# A nanobody against nucleoid-associated protein EIO64_14425

The target is nucleoid-associated protein EIO64_14425 from the Terrabacteria group, possibly a single domain of it.

Target sequence: MGYSARRGFTNGSMKMTGAQRQAEMQARIQQMQEQVNAAQEAVEAQEFTASVGGGVVEAKVNGKKEVLAVTIKPEAVDPEDVEMLQDLVVSAVNEALRQAGEAMDKSIEQATGGLDLGAFGL

Starting nanobody: QVQLQESGGGLVQAGGSLRLSCAASGTISRIILDGWYRQAPGKERELVAGIGISSRTAYADSVKSRFTISRDNAKNTVYLQMNSLKPEDTAVYYCAALALGNNISLYWGQGTQVTVSS

Co-folded model of the target and the binder:
Amino acid sequence: MGYSARRGFTNGSMKMTGAQRQAEMQARIQQMQEQVNAAQEAVEAQEFTASVGGGVVEAKVNGKKEVLAVTIKPEAVDPEDVEMLQDLVVSAVNEALRQAGEAMDKSIEQATGGLDLGAFGL
Amino acid sequence: QVQLQESGGGLVQAGGSLRLSCAASGTISRIILDGWYRQAPGKERELVAGIGISSRTAYADSVKSRFTISRDNAKNTVYLQMNSLKPEDTAVYYCAALALGNNISLYWGQGTQVTVSS
């Protein structure tokens, strides 16, 4: 416990009050919000593509995790084995979605300044 | 929207270990940063450890090598493993989370007491 009158005194231009500390925390959260919003929008506009079966089935999704296209080559179509085609489509879509999720996580992390303990410790 | 519940605090002898848990519940869209804080009597709250959305971690110098933060995303739970505890670690431990939604919001748990006896 230091000398309370000097530490709590308004002459502490180098010391912050509880209200000033709270205001700085709110400002940093607002700045982070803006950076994260921009990062999310950038990834949402990106497209992610995955191919399976040696390239016979391809899926394209965006960062909003919407499936934009599935491309199927005739070589992947066997009327006697529809389940194989279904499995290839599911696999391609899931891999493209996984890529989109990974990109989003990395973008958000960069927008928060990596792991900024100072901002988190406000 | 988000509720944080700490558990695992208690009384332990110096040199001992405790594991704190912070379970998140409610309407959770995505937690982008988790942290553990502590506040000893008569002192300001201080950051102990943090873990980011990509699972990168960082620690206060006073707890490096003794404390480990980890996260189980399937359970929405964050852990703080505290080893080689010292009387100086005595404090109320709080978890905090920055959650992504329409707006980033900061949530706090109620705190759990950790007491390290000499």

Structures and outcomes here are all predictions from modelled interfaces, not measurements. Numbering runs sequentially along each chain, without an antibody scheme.

The nanobody's CDR3 lies along the target helix bearing I29, M32, Q33 and V36. CDR1 and CDR2 meet another helix at target D105, I108 and E109, while framework and loop residues cover target L115, L117 and F120. Every edit is in the binder, and each mutant is built from and compared with the parent sequence, the best design so far.

## CDR3 and its neighbours

The first mutant is L100E/N103L. L100 rests on target V36, and N103 grazes target Q33. The pair is expected to hurt. The model cannot place this mutant reliably; a charge beside the valine may be unwelcome.

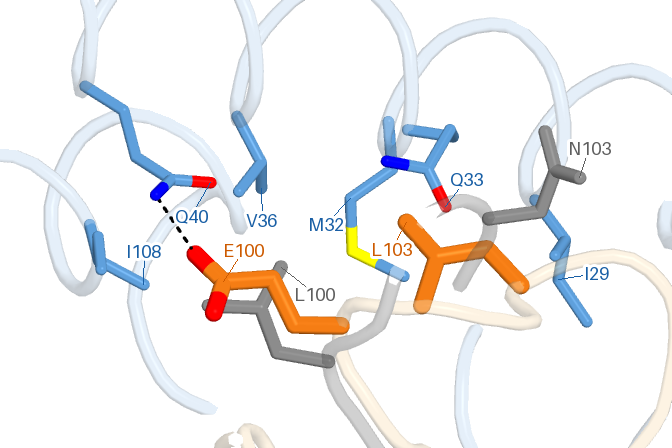
L100E/N103L near target Q33 and V36, with old side chains gray, new ones orange and target residues blue. The close-ups each come from a single predicted structure, whose polar contacts are dashed; only those that persist from model to model count as bonds in the text.

L33P/G35L/Y59N changes a leucine lying against target L115 and F120, a glycine just reaching target F120, and a tyrosine without steady contact. The predicted effect is strongly negative. No dependable binding mode emerges, perhaps because proline and added bulk distort the strand leaving CDR1.

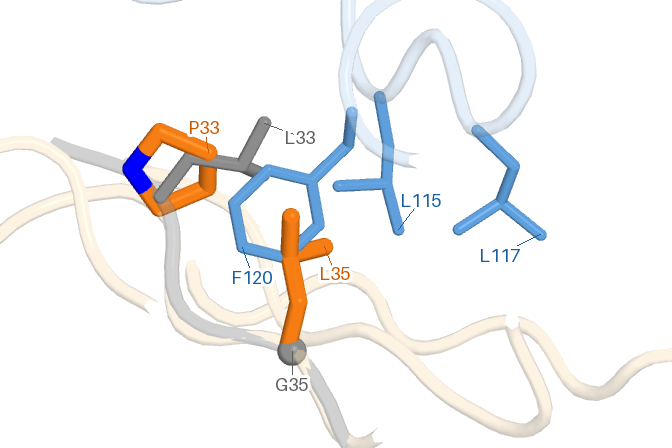
L33P and G35L laid onto the parent's pose, near target L115, L117 and F120.

N102S shortens a residue that only brushes target Q33. The predicted effect is neutral. Serine keeps that faint contact, and although binder E44 loses its salt bridge to target R21, the pairing appears dispensable.

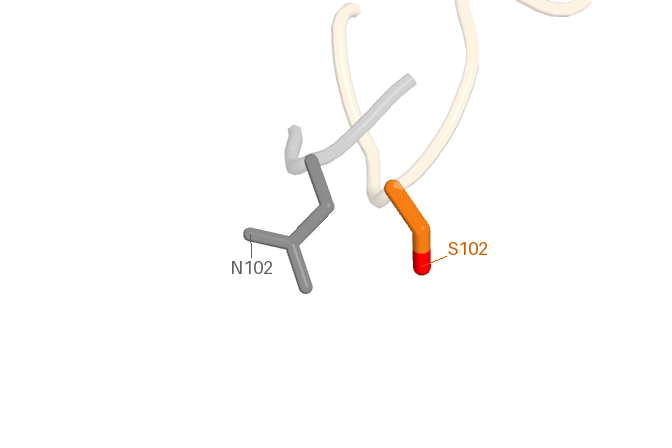
N102S, with no target residue close enough to draw.

In I53H/I104Y, I53 starts against target D105 and E109. I104 nestles among target I29, M32, Q33 and V36, with a backbone hydrogen bond to that glutamine. These edits are expected to hurt. The placement becomes uncertain; tyrosine may be too large for the patch.

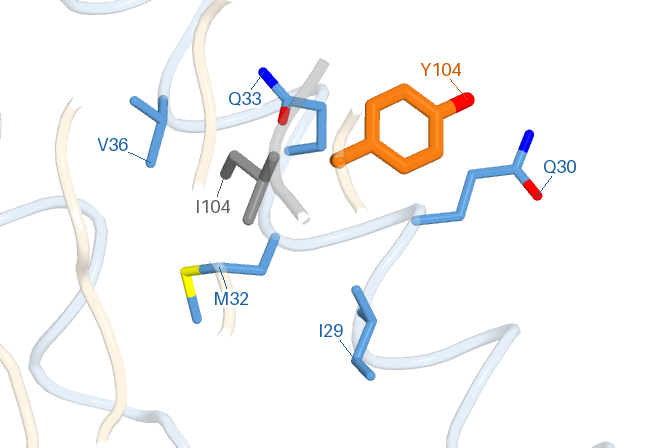
I104Y beside target I29, M32, Q33 and V36.

I53H/R56N/I104T changes the same isoleucines, plus R56, which leans on target E109. The predicted effect is negative, again without a trustworthy pose. Position 104 may need a well-fitting aliphatic group, but I53H, shared with the previous mutant, could explain both results.

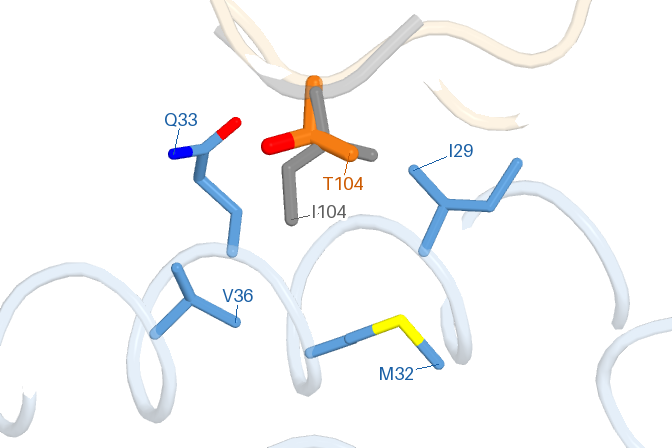
I104T laid onto the parent's pose, with target I29, M32, Q33 and V36.

N103S alters the other asparagine skimming target Q33. It is expected to make little difference. Serine touches just as lightly, suggesting that this side chain contributes little.

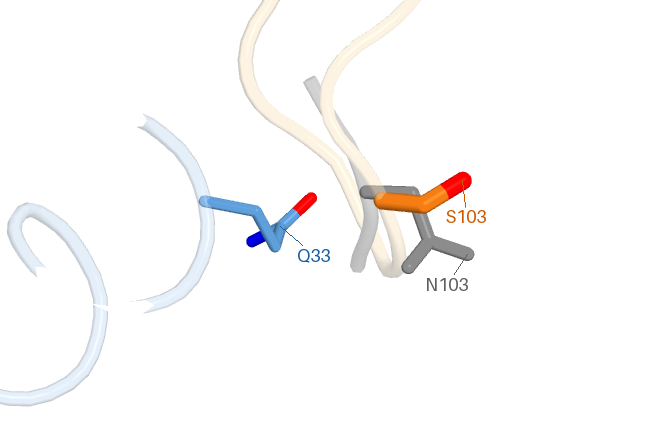
N103S next to target Q33.

## CDR1, CDR2 and the surrounding contacts

L33T/S54R/L106D replaces the leucine on target L115 and F120, a serine hydrogen-bonded to target E109, and a leucine loosely touching target M25, I29 and F120. The predicted effect is about nil. R54 forms salt bridges with target E102 and E109, but T33 trades target F120 for L117 and D106 makes no steady contact. Gains and losses may cancel.

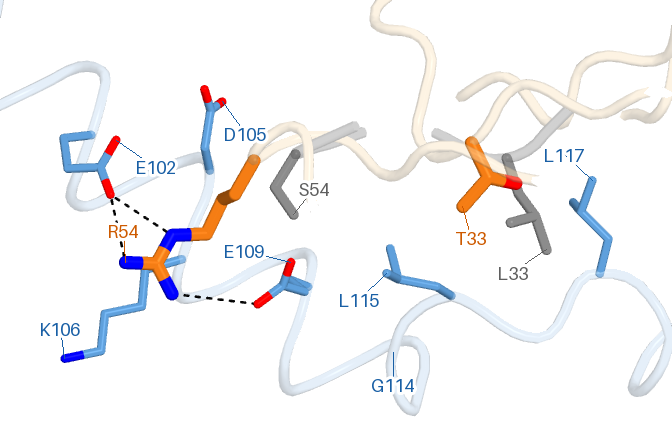
S54R and L33T with target E102, E109, L115 and L117.

R30N/T57F/I104Y alters R30, salt-bridged to target D105; T57, at the fringe of target L115; and I104, seated around target M32. Together they are expected to hurt badly. No reliable pose results, plausibly because contacts on both helices are disturbed at once.

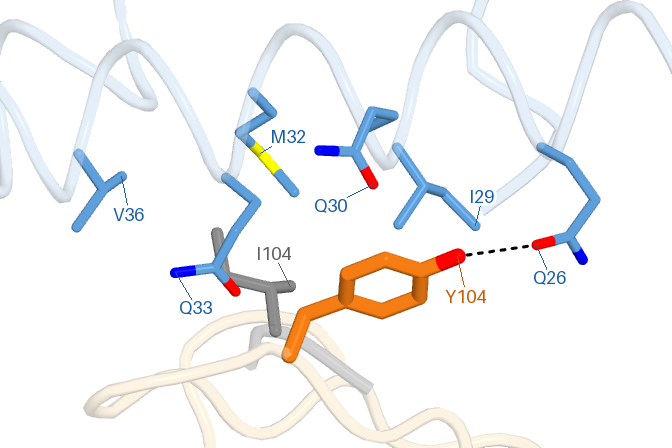
I104Y among target I29, M32, Q33 and V36.

L33M/S54L revisits the leucine on target L115 and F120 and the serine bonded to target E109. The predicted effect is positive, and this becomes the parent sequence. M33 keeps both partners and adds target L117, while L54 lies along target D105, K106 and E109. Broader nonpolar contact probably outweighs the lost hydrogen bond, since even charged residues offer carbon stems to lean on. Binder R30 also comes near the like-charged target K65.

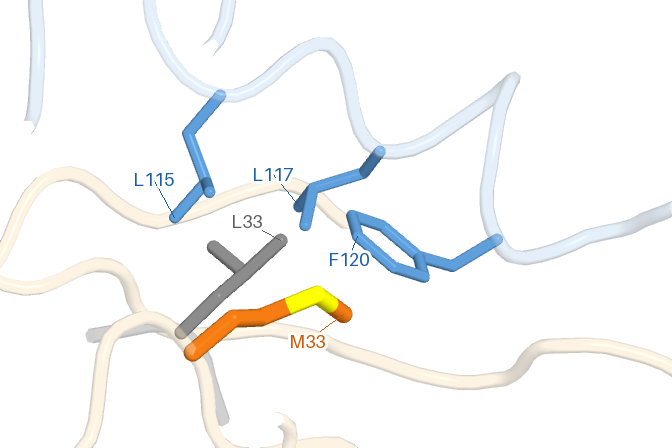
L33M against target L115, L117 and F120.

In D34E/G52R/I53L, D34 has no steady partner, G52 grazes target L115, and I53 contacts target D105, I108 and E109. The combination is expected to hurt. R52 gains a salt bridge to target E109 and hydrogen bonds to target T112 and L115, but L53 keeps only target I108 and R56 stops resting on the glutamate. The two arginines may compete.

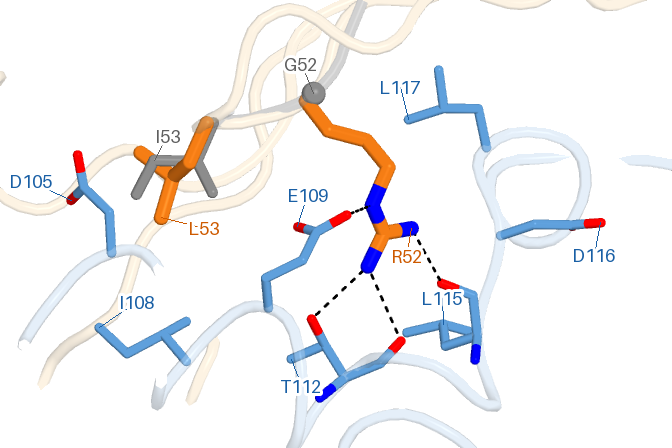
G52R and I53L with target I108, E109, T112 and L115.

T57S/L98H changes a threonine with no lasting contact and a leucine touching target I29, M32 and F120. The predicted effect is sharply negative. The model finds no convincing arrangement, and polar histidine in that greasy cluster is the likelier cause.

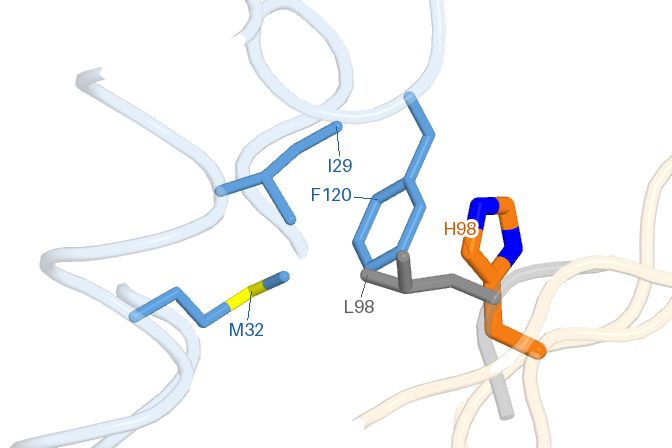
L98H amid target I29, M32 and F120.

G52R/I53L/R56E again replaces the glycine near target L115 and the isoleucine on target D105, I108 and E109, now along with the arginine salt-bridged to that glutamate. This set is expected to help and becomes the parent sequence. R52 takes over the salt bridge, lies against target L117, and hydrogen-bonds to target T112 and the backbones of T112 and L115. L53 contacts target D105 and I108, and binder Y37 gains a bond to the target L117 backbone.

E56 sits near the like-charged target E109, so any benefit may come from relieving competition with R52. However, the earlier G52R/I53L mutant also carried D34E, so R56E cannot take sole credit.

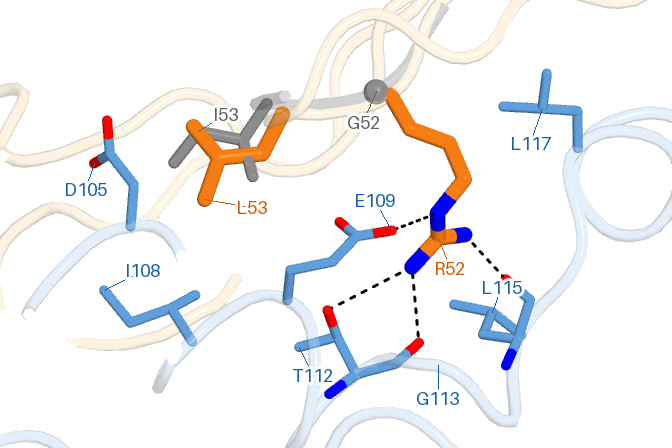
G52R and I53L with target D105, I108, E109, T112, L115 and L117.

## Around target F120 and V36

D34S/L98K edits an aspartate brushing target L117 and the leucine on target I29, M32 and F120. It is expected to hurt considerably. K98 only skims target L115, F120 and G121, and Y37 loses its new hydrogen bond. As with histidine, a polar group seems ill suited to this cluster.

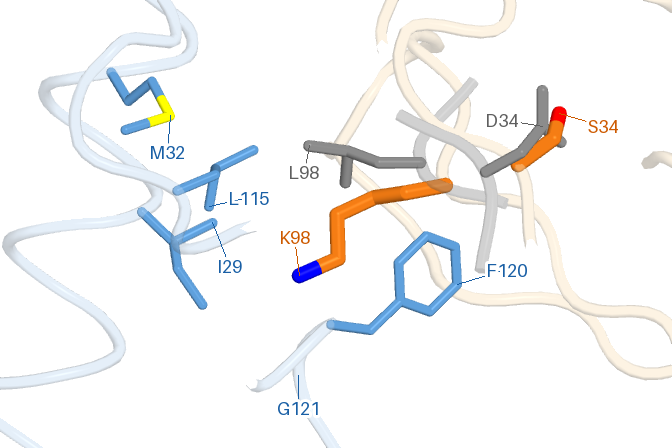
L98K and D34S near target I29, M32, L115 and F120.

L100P/N103H replaces the leucine on target V36 and the asparagine at the edge of target Q33. The predicted effect is negative. P100 has no steady contact, H103 adds nothing, and Y37's hydrogen bond disappears. Both mutants that remove L100 fall behind, suggesting that covering the valine matters.

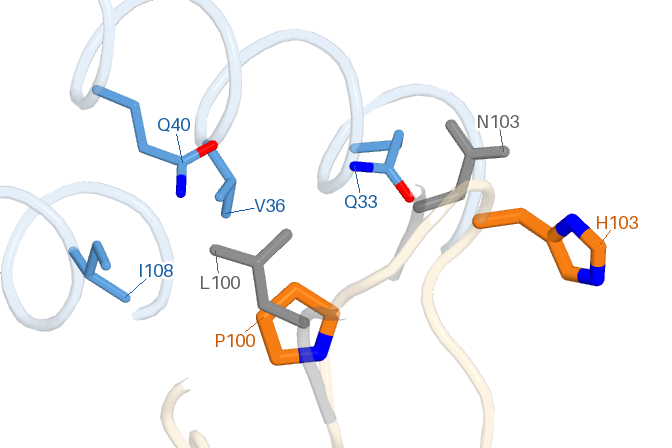
L100P and N103H near target Q33, V36 and Q40.

A96P/L106F changes two residues resting on target F120, with L106 also reaching target L122. This is expected to hurt. The pose shifts: P96 meets target L117, F106 meets target L117, F120 and G121, and binder I32 leaves target T112. Extra bulk may push the nanobody out of position.

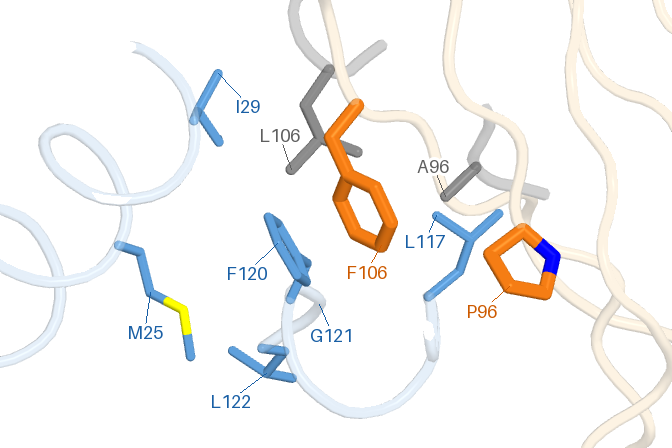
L106F and A96P with target L117, F120, G121 and L122.

## CDR1 and the adjoining loops

S29F enlarges a serine with no steady target contact. The edit is expected to help, and it joins the parent sequence. F29 settles against target Q40 and M104. Because it is the only edit, the gain belongs to the ring, probably through newly buried surface.

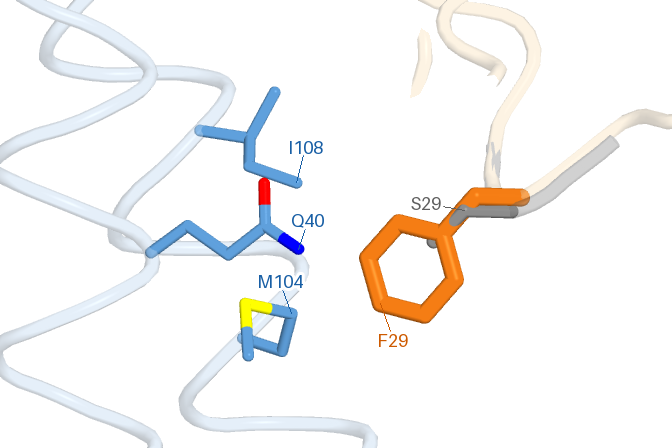
S29F beside target Q40, M104 and I108.

R30K/D34E makes two conservative swaps. R30 pairs with target D105, touches target I108 and sits near target K65, while D34 brushes target L117 and F120. The predicted effect is negative. K30 keeps the salt bridge and E34 stays peripheral, but F29 loses target Q40. The contacts explain little, though D34E now appears in two unfavourable mutants.

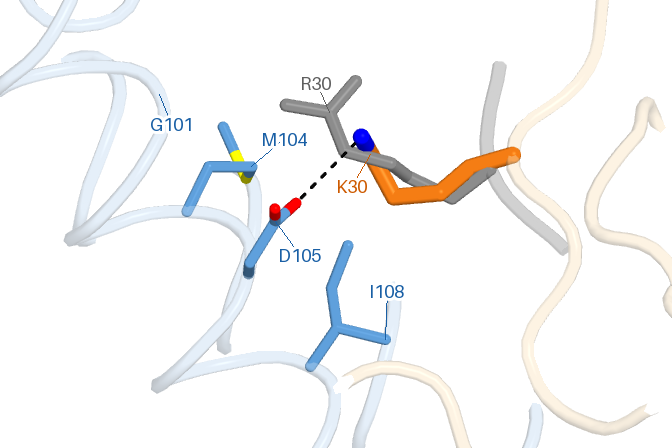
R30K with target M104, D105 and I108.

I32S/D34Y/L54N changes I32 on target T112, the same peripheral D34, and L54 along target D105, K106 and E109. A large negative effect is predicted. S32 scarcely reaches the threonine, Y34 only grazes target F120, N54 keeps just target E109, and R52 loses a hydrogen bond to target T112. Reduced nonpolar contact is a likely contributor.

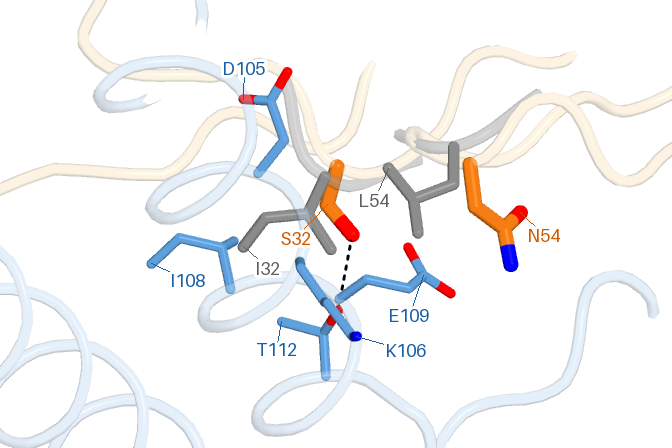
L54N and I32S with target D105, K106, E109 and T112.

M33S/R52K/L98G shrinks the methionine on target L115, L117 and F120, the arginine bonded to target E109, T112 and L115, and the leucine on target I29 and F120. It is expected to hurt severely. S33 and K52 find backbone hydrogen bonds to target L115 and G114 respectively, but the salt bridge is gone, neither S33 nor G98 holds target F120, and F29 loses its contacts. The new bonds apparently cannot compensate.

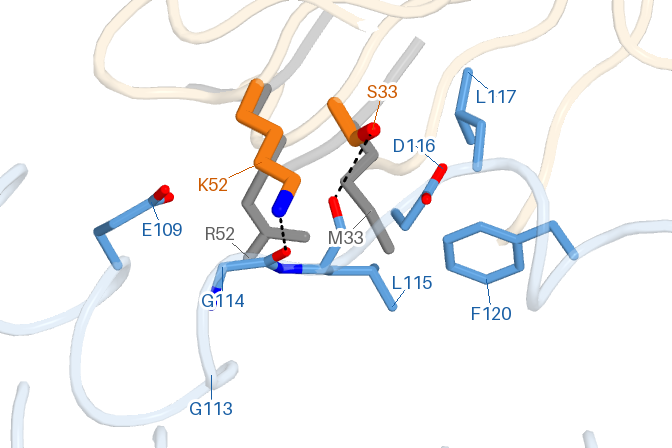
R52K and M33S near target E109, G114, L115, L117 and F120.

## What this target wants

The best design carries S29F/L33M/G52R/I53L/S54L/R56E. Its predicted binding is far better than the start's, with moderate confidence in the interface.

Final sequence: QVQLQESGGGLVQAGGSLRLSCAASGTIFRIIMDGWYRQAPGKERELVAGIRLLSETAYADSVKSRFTISRDNAKNTVYLQMNSLKPEDTAVYYCAALALGNNISLYWGQGTQVTVSS

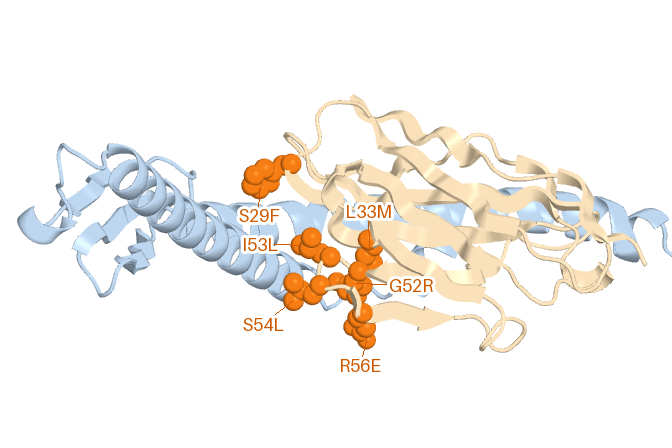
The final complex, with the target pale blue, the binder pale orange and the changed side chains as orange spheres.

The predictions favor hydrophobic cover for target L115, L117 and F120 from binder M33, Y37, L47, L98 and L106. Aliphatic residues at binder 98, 100 and 104 suit the target helix from I29 to V36, and an aromatic ring at binder 29 adds target Q40 and M104.

Around target D105 and E109, they favor arginines at binder 30 and 52, with leucines at 53 and 54 and isoleucine at 32 against the helix. R52 fares well alongside E56 and D34. Binder 102 and 103 tolerate serine.

The changes to avoid are polar or tiny residues at binder 98, replacing L100 or I104, prolines at the contacts, and substitutions at D34. These warnings come from combined edits, so each individual position is less certain than the overall pattern.